Nanobody substitutions against a DUF3783 domain-containing protein

Target, a DUF3783 domain-containing protein: MKKQKHIVIYGYNKEDVNKLIIFLENKLDVKLEIISASGKESFKIADILENSESTFFEEKEEKVVMFLDFLDEEIRYLLYNFSEINIPKPLFCVLTEHNIEWNFDKLIMDLKEERKHFEEKRKSESSC

Starting binder, a 121-residue nanobody: QVQLVESGGGLVQPGGSLRLSCAASGRTESFLSMNWVRQPPGKGLEWVSGIDIVDDETTYADSVEGRFTIIRDNDKKMVYLQMTSLKTEDTAVYYCAKGHSVYPYSGLTYEGQGTQVTVSS

This is the structural model for those sequences.
Amino acid sequence: MKKQKHIVIYGYNKEDVNKLIIFLENKLDVKLEIISASGKESFKIADILENSESTFFEEKEEKVVMFLDFLDEEIRYLLYNFSEINIPKPLFCVLTEHNIEWNFDKLIMDLKEERKHFEEKRKSESSC
Amino acid sequence: QVQLVESGGGLVQPGGSLRLSCAASGRTESFLSMNWVRQPPGKGLEWVSGIDIVDDETTYADSVEGRFTIIRDNDKKMVYLQMTSLKTEDTAVYYCAKGHSVYPYSGLTYEGQGTQVTVSS
């Protein structure tokens, strides 16, 4: 019997969500439950998880994938092989006891600032 | 509930070496990066180094680049900070922190008491 895994998805259209689902279910032998955060940017993540029945997917410039109950090896596999899916690379994160209390838009902003800081740090190291 | 336990601090002379350890208690691994952060006396928190769980890619603050090495041992659920060529400016309480993304600098969760490193003559 396949293990059920849960993932929060934001910013992809339905076609790209389906590509991600197919890749993960086939490669990891899991059954995915998708929780869409589209249209719920102002809601706490805890509330999004509690009301997870939405099938609304809206394309946005920023994409987010949040893992809820994946093993490290499953996450590593996806991240290492992500380019094979041929969808835009998202901001990856995991659910934590701290970020579950954040509004989803705060999560997006935090992840964008993290990526920007990391990219600026790598530029600085290269120019030295 | 996952807790982080730092150890390995101590008193060393300038130029000395120390290896800090961070043990994650329990079985939950709800993070995409591990980080070392320090708090010098009378100053705020300062990020030191991070390592992701994907490729073990490491990053370092400019002030420690070339002197410190972050190491992850997934089998033992341990993260280490190997410090060499220590300077008095490295004196601080050192904390390990979980990162909720693969970008090590941010989204950090601190659950331990830290470990004191003192570098003085």

The target site combines a strand bearing F92, C93 and V94 with helices carrying hydrophobic I75, L79 and F118 and acidic D110, E113 and E114, plus W102 in a loop. Numbering is sequential along each chain and follows no antibody scheme. All structures and binding changes here are computed predictions, not measurements.

1. Relative to the starting binder, E to Q at position 57 and P to S at position 104 make the predicted interaction stronger. Both residues at 57 only graze target R122. S104 gives up proline's packing on target F118 and brushes E114, to which binder S106 gains a backbone hydrogen bond. Removing proline may let the loop settle, though neither substitution is tested alone. This mutant becomes the incumbent.

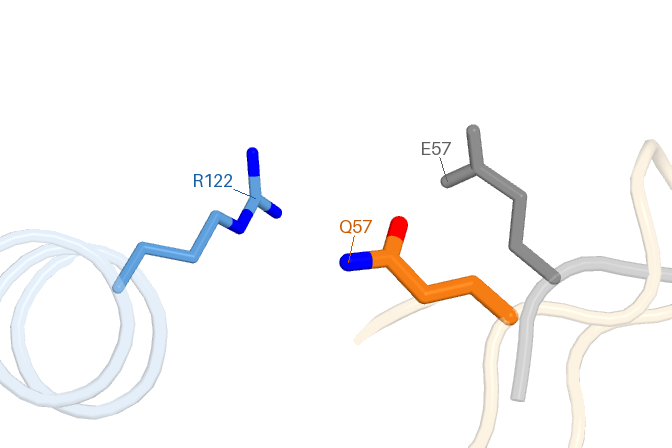
E to Q at position 57 beside target R122, with the old side chain gray, the new one orange and the target blue. Here and below, any dashes link polar atoms that lie close in one sampled model; only those that persist from model to model count as bonds in the text.

2. With Q to G at position 57 in place, predicted binding is about the same. The faint contact with target R122 disappears, suggesting that it contributes little. The incumbent keeps Q57.

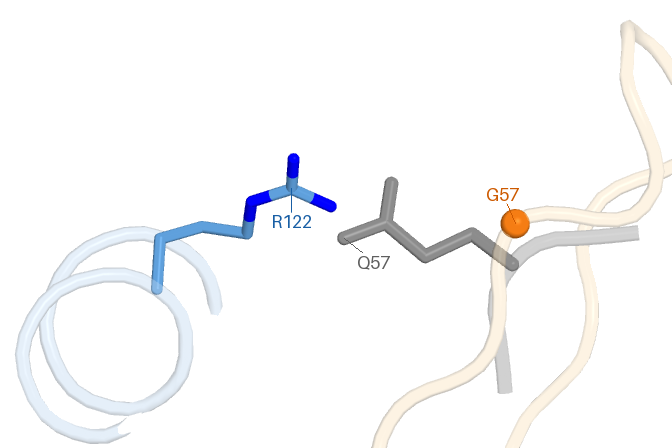
Q to G at position 57, beside target R122.

3. If V to H at position 54, Q to M at position 57 and G to W at position 107 are made, binding is expected to be far poorer. Incumbent V54 rests against target L79 and Y80, while G107 skims target W102. Larger rings may crowd these spots, but the mutant has no reliable pose to show a cause. The incumbent stays.

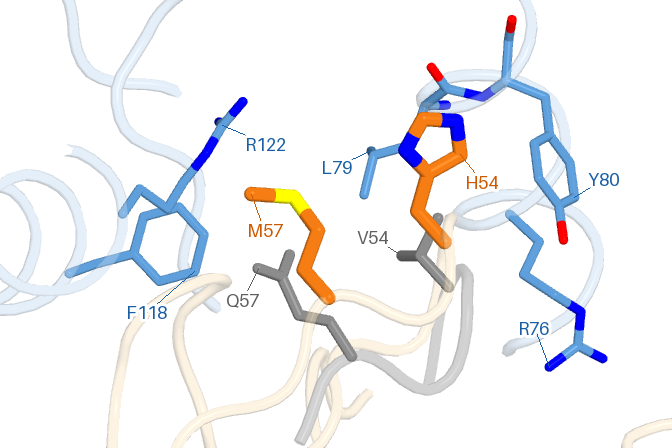
V to H at position 54 and Q to M at position 57, near target L79, Y80, F118 and R122.

4. Changing G to N at position 107 tightens the binder's predicted grip. Where glycine hardly reaches target W102, asparagine packs against it and hydrogen-bonds to target D110. Binder S106 loses its hydrogen bonds, while S104 and Y105 gain bonds to target E114 and E113, respectively. A compact amide seems well suited to this aromatic and acidic patch. N107 is carried forward.

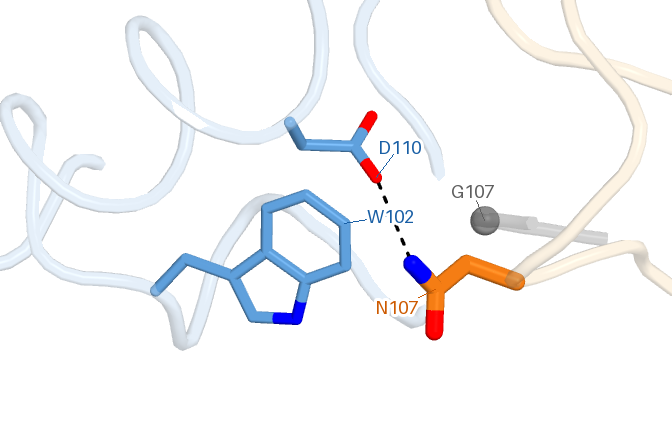
G to N at position 107, with target W102 and D110.

5. T to S at position 109 leaves predicted binding essentially unchanged. Without threonine's methyl group, packing on target H98 fades to a light touch, so that contact appears dispensable. The incumbent retains T109.

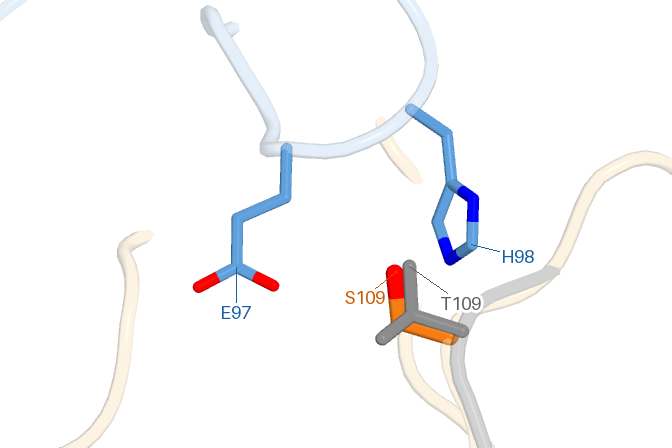
T to S at position 109, near target E97 and H98.

6. Due to S to K at position 104, the modelled interaction is severely undermined. Serine's hydrogen bond to target E114 gives way to packing on target F118. Binder W47 also loses its packing on target H117, and binder Y105 its bond to target E113. Despite the nearby acids, lysine forms no salt bridge and may be too long here. S104 stays.

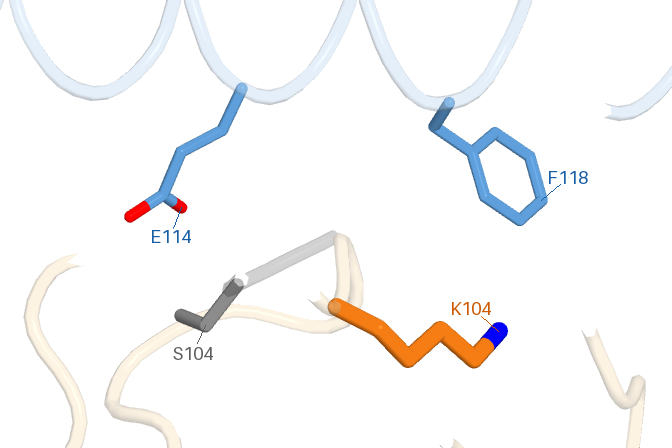
S to K at position 104, with target E114 and F118.

7. Relative to the incumbent, Y to H at position 103 and S to K at position 104 make the predicted interaction much weaker. Y103 lies against target E114, R115 and F118, a surface histidine may cover less well. However, the mutant cannot be placed with confidence, and K104 is already costly alone, so histidine's effect is unknown. Neither is kept.

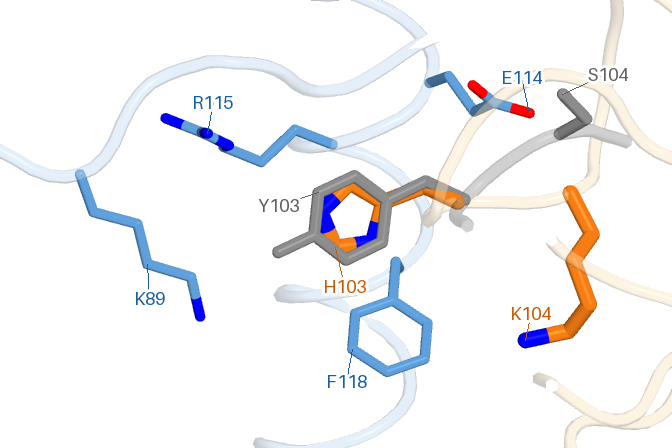
Y to H at position 103 and S to K at position 104, near target E114, R115 and F118.

8. With E to F at position 29 and Y to R at position 105, the binder is predicted to bind worse. F29 sheds a like-charge pairing with target E97, but also a hydrogen bond to its backbone and packing on target T96. R105 holds target H117 and adds a hydrogen bond there, yet loses tyrosine's contacts with target E113 and E114. Either substitution could be responsible, and the incumbent stands.

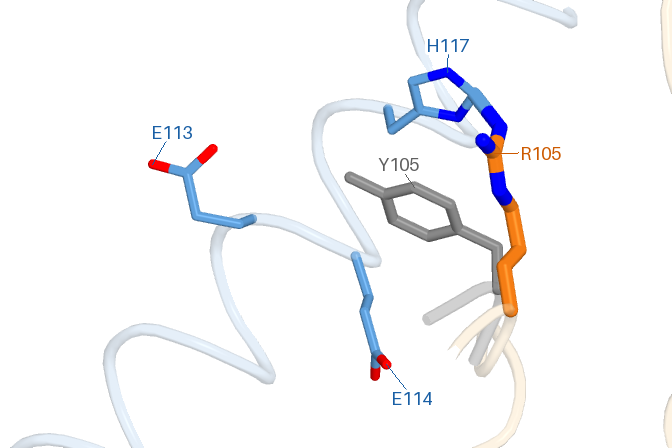
Y to R at position 105, with target E113, E114 and H117.

9. If I to Q at position 53, Q to Y at position 57 and Y to L at position 105 are combined, expected binding is far poorer. In the incumbent, I53 meets target D72, Q57 now meets F118, and Y105 meets E113, E114 and H117. No dependable pose emerges to separate the effects, and all three are dropped.

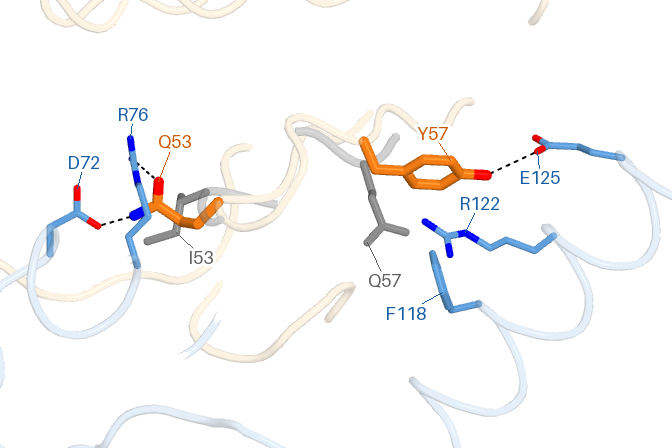
I to Q at position 53 and Q to Y at position 57, near target D72, R76, F118 and R122.

10. The binder takes H to N at position 100 and N to W at position 107, and its predicted grip loosens greatly. Incumbent H100 pairs backbones with target V94, hydrogen-bonds to N99, D110 and E114, and packs against W102 and L111. Asparagine may not span that network, and tryptophan may not fit where N107 meets target D110, but the mutant's placement is uncertain. The incumbent remains.

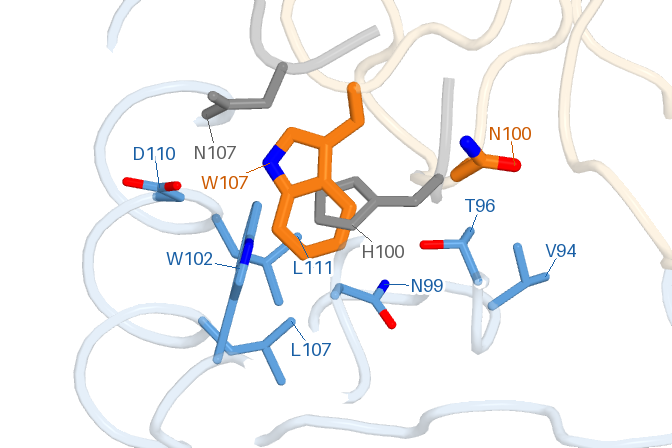
H to N at position 100 and N to W at position 107, near target V94, N99, W102 and D110.

11. V to M at position 54 leaves modelled binding about level. Methionine preserves the packing on target L79 and Y80, although a backbone hydrogen bond to Y80 is lost. This patch seems to accept either hydrophobic side chain. V54 is retained.

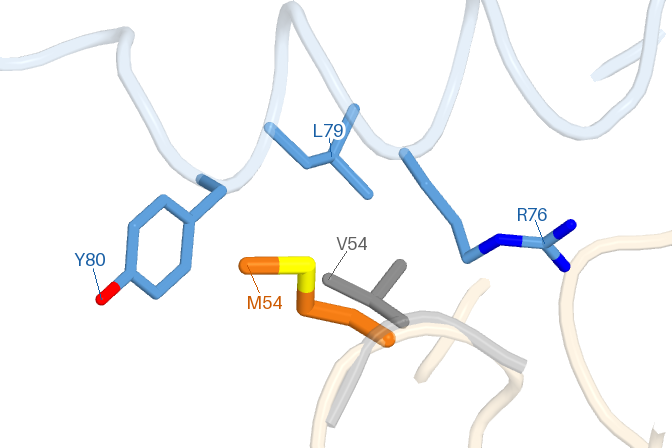
V to M at position 54, with target R76, L79 and Y80.

12. Due to L to G at position 32, I to L at position 53 and S to T at position 101, the predicted interaction is sharply weakened. Glycine removes a side chain that nestles against target I75, F92, C93 and V94. That is a plausible cost, but I53 touches target D72 and S101 bonds to target E114, and without a trustworthy pose the cause stays open. None is adopted.

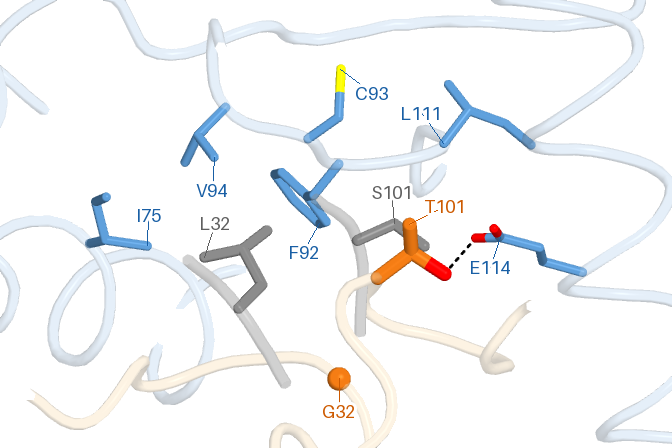
L to G at position 32 and S to T at position 101, near target I75, F92, C93, V94 and E114.

13. Relative to the incumbent, E to T at position 29, I to V at position 53 and S to K at position 106 make the predicted interaction stronger. T29 has no lasting contact but removes a negative charge near target E97. V53 trades packing on target D72 for a backbone hydrogen bond to R76. Where serine only skirts target D110 and E114, K106 lies against E113. Better charge matching may help, though no substitution is isolated. All three enter the incumbent.

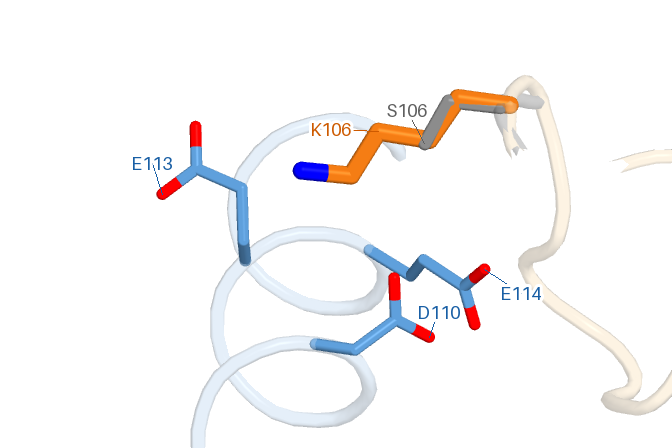
S to K at position 106, with target D110, E113 and E114.

14. With L to I at position 32, S to T at position 104 and Y to G at position 105 in place, predicted binding is far worse. I32 keeps the target strand but loses I75, T104 lacks serine's bond to target E114, and G105 gives up packing on target E114 and H117. These losses may add together. The incumbent is unchanged.

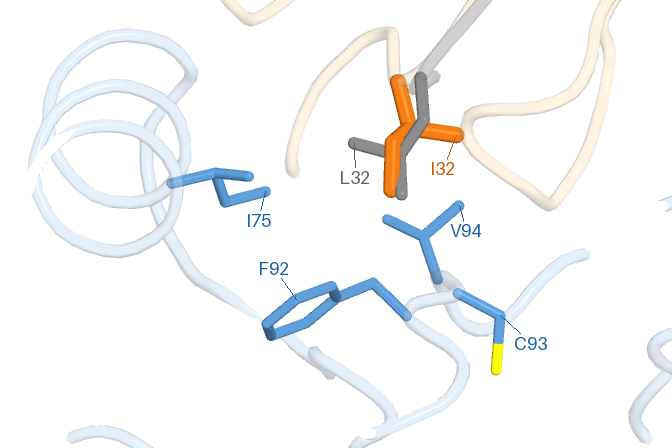
L to I at position 32, with target I75, F92, C93 and V94.

15. If S to D at position 30 and Y to A at position 105 are made, binding is expected to be poorer. D30 loses serine's hydrogen bonds to target D72 and the F70 backbone, perhaps because D72 repels it. A105 only brushes target H117, where tyrosine covers both E114 and H117. Their shares of the loss are unresolved, and neither is kept.

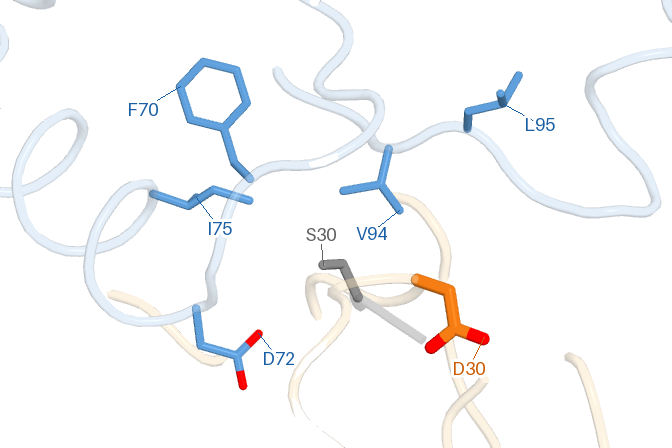
S to D at position 30, near target F70, D72 and V94.

The best design is mutant 13, predicted to bind far better than the start, with a confidently modelled interface: QVQLVESGGGLVQPGGSLRLSCAASGRTTSFLSMNWVRQPPGKGLEWVSGIDVVDDQTTYADSVEGRFTIIRDNDKKMVYLQMTSLKTEDTAVYYCAKGHSVYSYKNLTYEGQGTQVTVSS

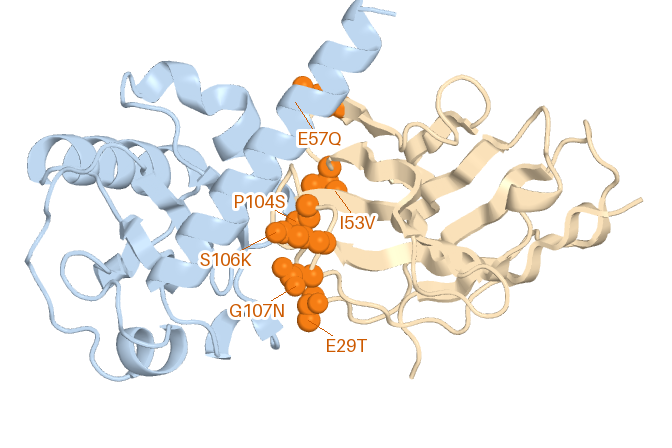
The final complex, with the target pale blue, the binder pale orange and side chains that differ from the start as orange spheres.

The predictions favor a binder that joins hydrophobic packing to hydrogen bonding along the target's acidic helix. Binder L32 bridges target I75 and the strand, valine or methionine at 54 covers target L79, and the rings of Y103 and Y105 lie on target F118 and H117. H100 is the hub of the polar network, supported by serines at 101 and 104 facing target E114 and by N107 at target W102 and D110, the only predicted gain traced to a single substitution. A small hydroxyl at 30, a neutral residue at 29 and lysine at 106 also appear suitable, while 57 and 109 tolerate the smaller residues tried alone.

The clearest thing to avoid is lysine at 104. On evidence from combined substitutions only, the predictions also disfavor replacing L32, H100 or Y105, putting aspartate at 30, or putting tryptophan at 107.